# Tuning a minibinder against a cupin protein

The target is a cupin domain-containing protein from Pseudomonadota, and the starting design is a 67-residue minibinder.

Target sequence: MSLTLTAPNGAPSRIKAKRARRAGPPKGFVVTHAKGAKFDTGLRAYMAYRDLGIKQATDGRIVAHVIRAATPLHKSVPHYHVTEFQLVYVLKGWIEFDYEGVGKVRLVPGSCVHQPPGIRHAELGHSDDLELLEVVIPGEFETHECDSVERGVAMRPSRKAAAAKSRSANGPAKTRRG

Starting binder: MKRFTRPQRIYLTDPERRAEFLALAEKGTPVPSGSADTIEREITLSPRRRARVIQKGGDLYVDQYQD

The predicted pose of the binder on its target:
């Protein structure tokens, strides 16, 4: 019963006059910072991964992480991913890939590559200070190792093929500069 | 039963990588499987990450988990 009229709110013990607490962040809001971040090695021990919280925030629809070099590449192993979308954006250093139908591509800071679903590729090397952002849809996907980057050319050395394509694709040989 | 993250799966075909994970699996802990054609063993990759090495049919694959 509140004799409203005078319910002297004088009961300002009604702290309700104090600010109400905020309802909290909208579902899916997340922010993470590089300072103090944890990097964990995955099934590829030469790389360390910093989770960005996106997979949880999107209920598994999207995954994103920053990847940095942990050690030099041990062995180049061709593979492909079963994805809808995969983007790699280099933040520091460099990384080289051999891509099916393309050949060798070197990614440097500011480089961005869209890796189409199922494209076979293999890392050829990376700098000690490599750091890149990777975003993938869906947030869970399969990776399949395979025996070669190029289909239908299993007898051909991939390094030789990659070099040839690289010069052709990038055009300018050093001779042109010279 | 639903988790926010699911294991990332890699199908291994490189001989060196297959041998590596099979050797790790031998020292791992058996996991009861739901199928007679499946051999599953749990291994530890790091203090916070486990993996299951799974042989099913002719395939060898690894599911990685984080606790």
């Amino acid at each position: 019963m509140s004799l409203t009229l005078t319910a002297p709110n004088g009961a300002p013990s009604r702290i309700k006059a104090k600010r109400a607490r905020r309802a909290g962040p909208p579902k899916g809001f997340v922010v993470t910072h590089a300072k103090g971040a944890k990097f964990d090695t995955g099934l590829r021990a030469y790389m360390a991964y910093r989770d960005l919280g996106i997979k949880q925030a999107t209920d598994g629809r999207i995954v994103a992480h920053v990847i940095r070099a942990a050690t030099p590449l041990h062995k180049s192993v061709p593979h492909y991913h079963v994805t809808e979308f995969q983007l790699v954006y280099v933040l520091k250093g460099w990384i080289e890939f051999d891509y099916e139908g393309v050949g060798k591509v070197r990614l440097v800071p500011g480089s961005c590559v869209h890796q189409p679903p199922g494209i076979r590729h293999a890392e050829l090397g990376h700098s000690d200070d490599l750091e890149l952002l990777e975003v993938v849809i869906p947030g869970e996907f399969e990776t399949h190792e395979c025996d070669s980057v190029e289909r239908g050319v299993a007898m051909r050395p991939s390094r030789k093929a990659a070099a040839a394509k690289s010069r052709s694709a990038n055009g300018p040989a050093k001779t042109r500069r010279g | 039963m639903k988790r926010f993250t699911r294991p990332q799966r890699i199908y291994l075909t490189d001989p060196e990588r297959r041998a590596e994970f099979l050797a790790l699996a031998e020292k791992g802990t058996p996991v009861p499987s739901g199928s007679a054609d499946t051999i599953e063993r749990e291994i530890t990759l790091s203090p916070r990450r486990r993996a299951r090495v799974i042989q099913k049919g002719g395939d060898l694959y690894v599911d990685q988990y984080q606790d």

All structures and mutation effects here come from computational prediction rather than measurement.

The binder's first strand pairs with a target strand, with backbone hydrogen bonds running from binder Arg9 and Tyr11 to target Thr143 and Glu145. Binder Ile10, Phe21, Leu45, Val62 and Gln64 gather around Leu43 in a target loop. Salt bridges link binder Asp14 and Glu16 to target Lys75, binder Arg17 to target Glu145, and binder Arg48 to target Asp40.

Each design mutates the current lead, the best binder so far.

## 1. Phe4Ser and Gln8Val

With Phe4Ser and Gln8Val, the predicted verdict for binding is impairment. In the first strand, Gln8 rests against target Phe141, which valine only grazes. Serine loses the faint contact that loop residue Phe4 has with target Lys55. Either loss could contribute.

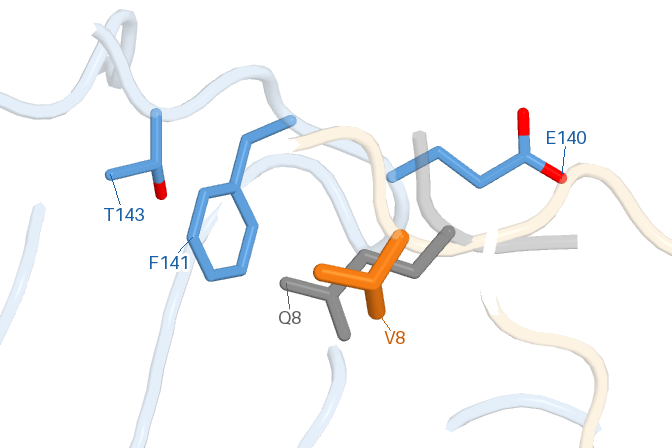
Gln8Val near target Glu140, Phe141 and Thr143, with the old side chain gray, the new one orange and target residues blue. In every panel, a dashed line is a polar contact in that particular model; the description keeps to bonds found in a majority of the models.

## 2. Tyr11Arg and Gln64Arg

If Tyr11Arg and Gln64Arg are introduced, binding is expected to weaken. Arg11 preserves the strand pairing and contacts target His144, but lacks tyrosine's packing against target Glu142. In the fourth strand, Arg64 gives up glutamine's packing and hydrogen bond with target Leu43.

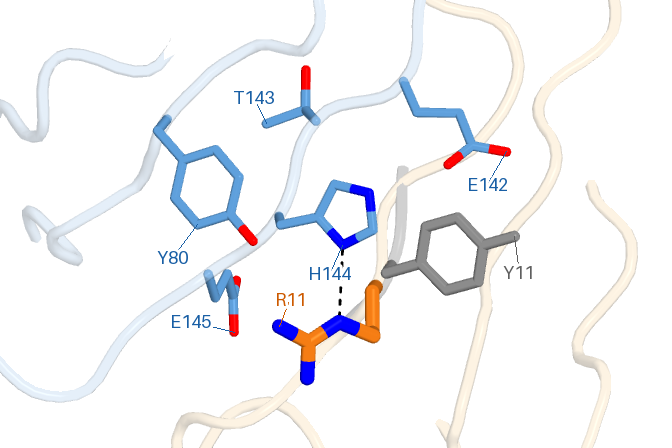
Tyr11Arg beside target Tyr80 and Glu142 through Glu145.

## 3. Pro7Ile and Gln64Leu

With Pro7Ile and Gln64Leu, the current lead is predicted to be far outperformed. Pro7 only brushes target Glu140, whereas Ile7 packs against target Lys55 and pairs its backbone with target Phe141. Unlike proline, isoleucine has a backbone NH and favors strands, so it plausibly extends the pairing.

The binder shifts, and its Gln8 gains a hydrogen bond to target Thr143, while position 64 loses its hold on target Leu43. The mutations' effects cannot be separated, and both carry forward.

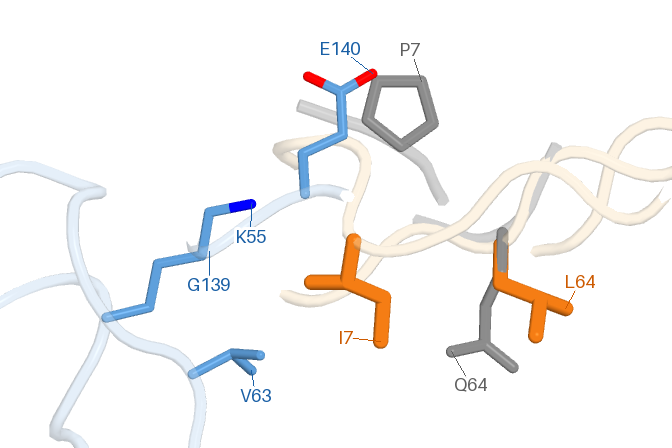
Pro7Ile and Gln64Leu, with the old binder overlaid on the new pose, and target Lys55, Val63, Gly139 and Glu140.

## 4. Gln8Ile and Arg9Tyr

For Gln8Ile and Arg9Tyr, the computed verdict is severely impaired binding. In the current lead, Gln8's side chain and Arg9's backbone both engage target Phe141 and Thr143. The variant cannot be placed reliably, so its contacts offer no explanation.

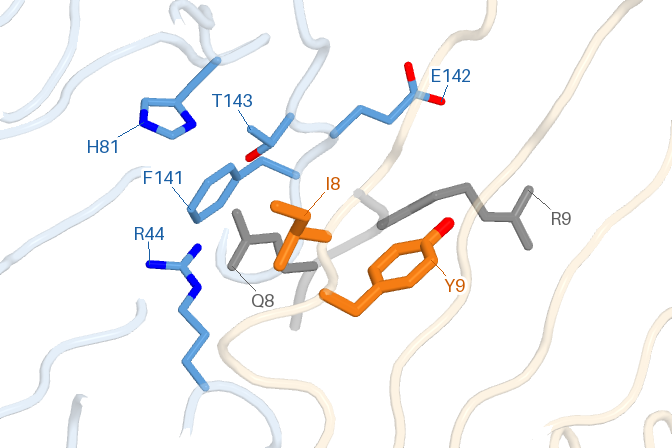
Arg9Tyr and Gln8Ile with target Arg44, His81 and Phe141 through Thr143.

## 5. Asp14Ala and Leu45Phe

If Asp14Ala and Leu45Phe go in, predicted binding stays about the same. In the loop after the first strand, alanine drops Asp14's contacts with target Lys75 and Val77. In the second strand, Phe45 spreads over target Thr41, Gly42 and Leu43, where leucine meets only Gly42. Gain and loss may cancel, and neither mutation is kept.

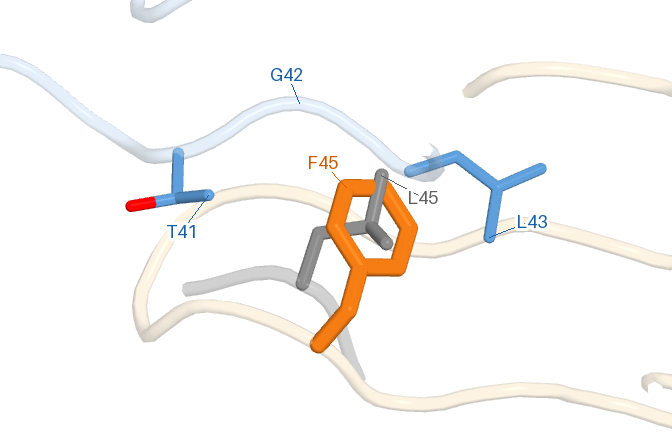
Leu45Phe beside target Thr41, Gly42 and Leu43.

## 6. Tyr11Lys and Asp14Asn

Against Tyr11Lys and Asp14Asn, the current lead remains the better predicted binder. Lys11 retains the backbone pairing but loses packing with target Glu142. Neutral Asn14 still touches target Val77, yet cannot replace aspartate's salt bridge to target Lys75.

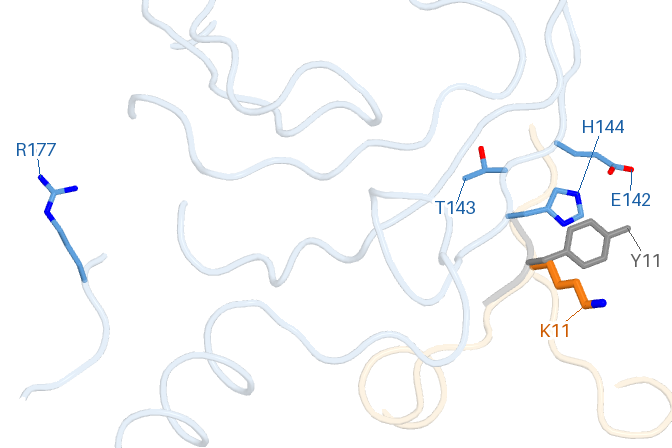
Tyr11Lys with target Glu142, Thr143, His144 and Arg177.

## 7. Arg17Leu and Ser46Arg

Arg17Leu and Ser46Arg bring a predicted impairment in binding. In the binder's helix, Leu17 keeps arginine's contact with target Val77 but offers nothing polar to target Glu145, a possible cost. In the second strand, Arg46 trades serine's hydrogen bond to target Asp40 for a backbone bond with target Thr41.

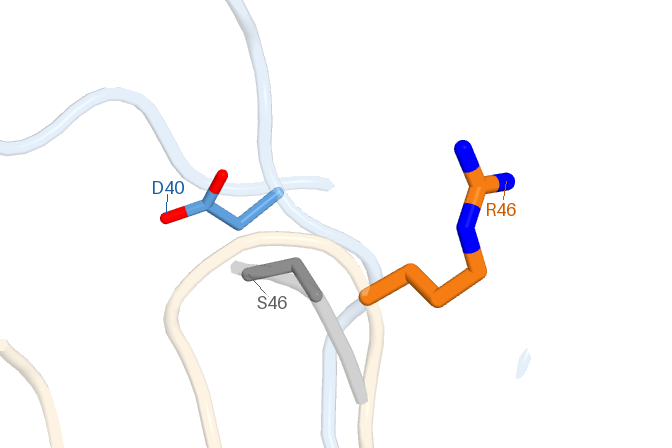
Ser46Arg beside target Asp40.

## 8. Arg17Ser and Phe21His

If Arg17Ser and Phe21His enter the helix, binding is expected to improve. Ser17 replaces the salt bridge to target Glu145 with a hydrogen bond. His21 lies against target Leu43 and Arg44, whereas the current lead's Phe21 has no stable contact.

Binder Ala51, Val62 and Leu64 also close onto target Leu43, suggesting that the pair allows a snugger fit around this hydrophobic side chain. Both mutations carry forward.

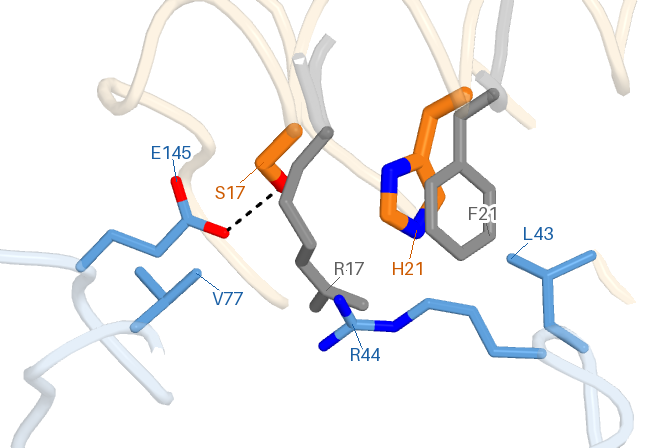
Arg17Ser and Phe21His with target Leu43, Arg44, Val77 and Glu145.

## 9. Ile7Gln and Leu12Asn

If Ile7Gln and Leu12Asn go ahead, the current lead is still expected to bind better. Gln7 keeps the backbone bond but packs against target Val63 instead of Lys55. Loop residue Asn12 adds a hydrogen bond to leucine's contact with target Glu145. That may not offset the packing the helix loses at target Leu43 and Arg44.

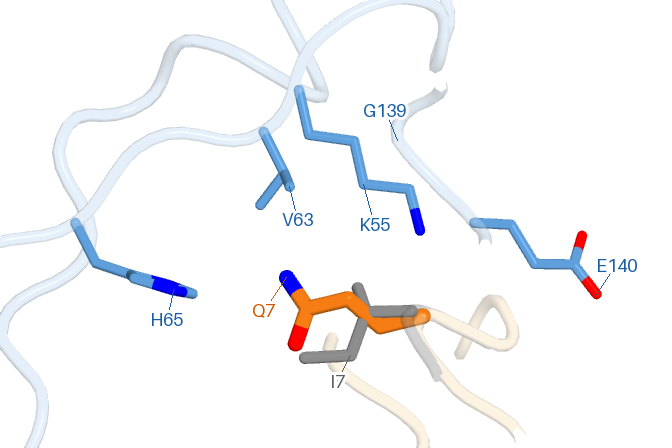
Ile7Gln among target Lys55, Val63, His65, Gly139 and Glu140.

## 10. Lys2Glu and Tyr11Pro

With Lys2Glu and Tyr11Pro, the modelled verdict is impaired binding. Position 2 has no lasting target contact either way. Pro11 still touches target His144 but loses the packing with target Glu142 and the backbone bonds to target Thr143 and Glu145. Proline's missing NH probably disrupts the pairing.

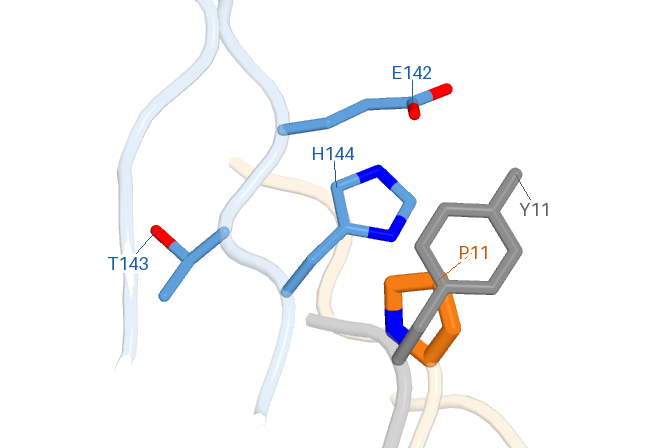
Tyr11Pro opposite target Glu142, Thr143 and His144.

## 11. Asp14Tyr and His21Glu

Introducing Asp14Tyr and His21Glu is predicted to weaken binding. Tyr14 reaches target Cys146 and Asp147 but surrenders the salt bridge to target Lys75. Glu21 swaps packing against target Arg44 for a salt bridge. The binder shifts and its Ala51 leaves target Leu43, though these mixed changes do not clearly explain the result.

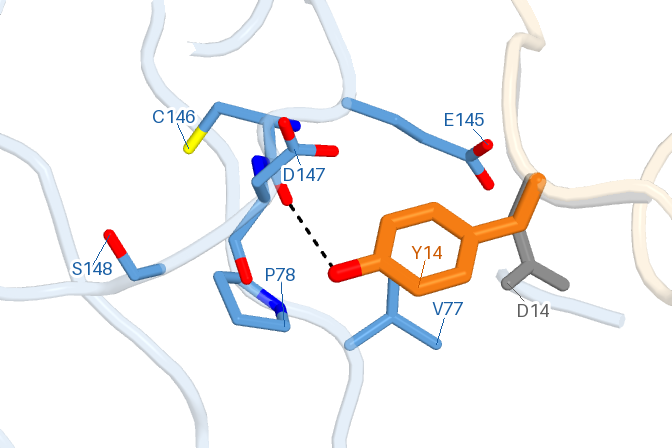
Asp14Tyr, with the old binder overlaid on the new pose, near target Val77, Pro78 and Glu145 through Ser148.

## 12. Ser17Asn and Arg49Trp

Faced with Ser17Asn and Arg49Trp, the current lead is by far the better predicted binder. Its Ser17 bonds to target Glu145, and its third-strand Arg49 lies against target Asp40 and Tyr49. Larger replacements might fit poorly, but the variant's placement is too uncertain to tell.

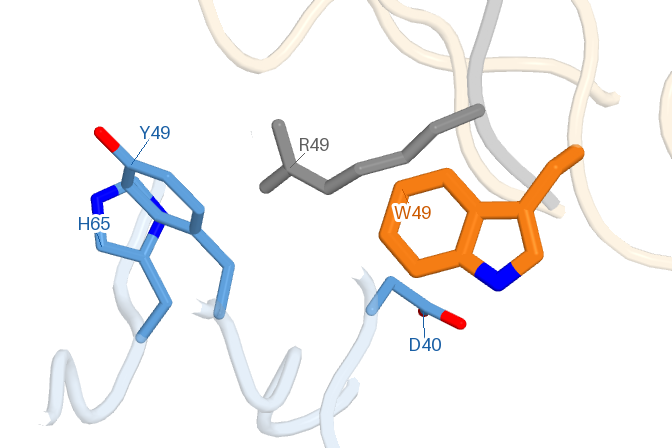
Arg49Trp, with the variant overlaid on the earlier pose, near target Asp40, Tyr49 and His65.

## 13. Arg9Phe and Ile43Val

For Arg9Phe and Ile43Val, the prediction is impaired binding. Phe9 keeps the strand pairing and adds packing against target Glu142. Shortening the binder's second-strand Ile43 removes a glancing contact with target Leu43. Losses elsewhere may matter more: binder Ile7, His21 and Leu24 let go of target Lys55, Arg44 and Leu43, respectively.

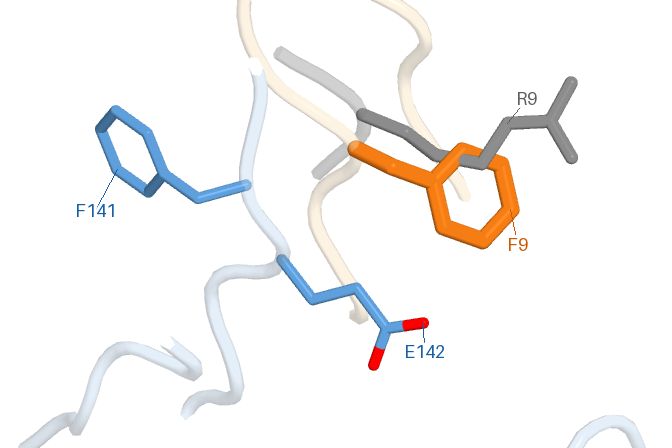
Arg9Phe beside target Phe141 and Glu142.

## 14. Gln8Leu and Tyr11Arg

If Gln8Leu and Tyr11Arg are introduced, modelled binding weakens. Leu8 packs against target Phe141 and Glu142 but cannot make glutamine's side-chain hydrogen bond to target Thr143. Arg11 again loses contact with target Glu142, hinting that the tyrosine ring adds something beyond backbone pairing.

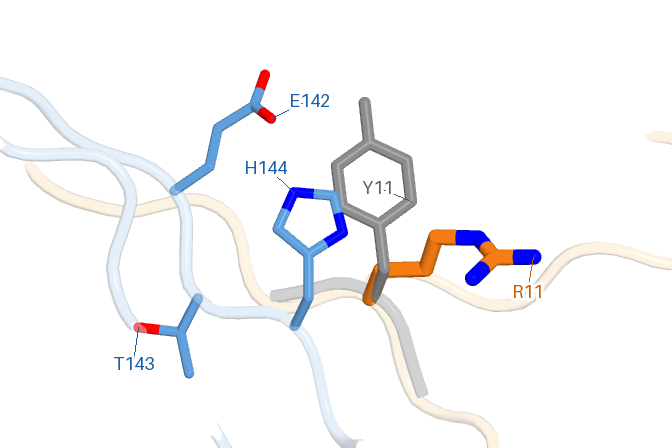
Tyr11Arg opposite target Glu142, Thr143 and His144.

## 15. Gln8Asn and Leu64Arg

With Gln8Asn and Leu64Arg, the current lead is roughly matched in predicted binding. Asparagine, another amide, preserves Gln8's contacts with target Phe141 and Thr143 and adds a bond to the former's backbone. Arg64 abandons target Leu43, but binder Ile43 now packs there, perhaps compensating. Neither mutation is kept.

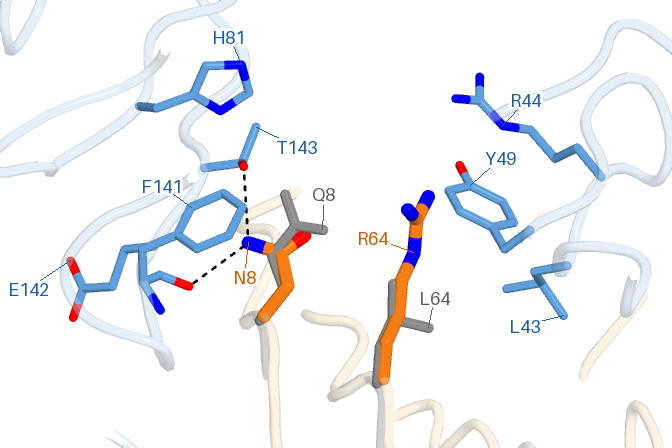
Gln8Asn and Leu64Arg with target Leu43, Arg44, Tyr49, His81 and Phe141 through Thr143.

## 16. Thr13Pro and Arg48Asn

For the loop mutations Thr13Pro and Arg48Asn, the predicted verdict is a large loss of binding. Pro13 touches target Glu145 without threonine's hydrogen bonds, and neutral Asn48 loses the salt bridge to target Asp40. Binder Asp14 also ends up near target Glu145, where the negative charges may repel.

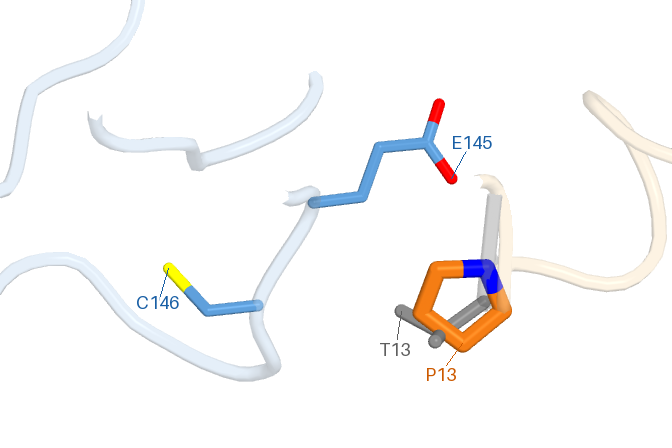
Thr13Pro beside target Glu145 and Cys146.

## What this target wants

The best binder overall is design 8, which carries Pro7Ile, Arg17Ser, Phe21His and Gln64Leu. It is predicted to bind far better than the start, with a confidently modelled interface.

Final binder: MKRFTRIQRIYLTDPESRAEHLALAEKGTPVPSGSADTIEREITLSPRRRARVIQKGGDLYVDLYQD

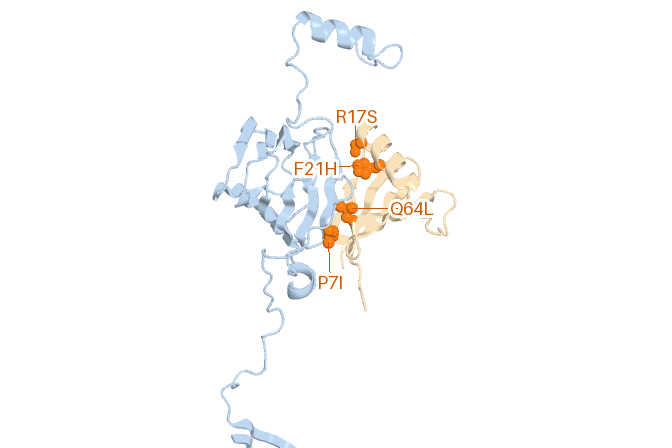
The final complex, with the target pale blue, the binder pale orange and side chains that differ from the start as orange spheres.

Because mutations come in pairs, preferences at single positions are inferences. The predictions favor unbroken backbone pairing from binder positions 7, 9 and 11 to target Phe141, Thr143 and Glu145, continued by binder Thr13. Along that strand they favor isoleucine at 7 against target Lys55, an amide at 8 to bond with target Thr143, and tyrosine at 11 across target Glu142 and His144.

They also favor a small polar serine at 17 facing target Glu145, together with histidine at 21. That histidine joins the binder's hydrophobic Leu24, Leu45, Ala51, Val62 and Leu64 around target Leu43, although position 64 appears tolerant. Nearby, the favored binder offers acidic residues at 14 and 16 to target Lys75, and arginines at 48 and 49 to target Asp40.

The predictions argue against proline at 7, 11 or 13, hydrophobic replacements at 8, and long basic side chains at 11.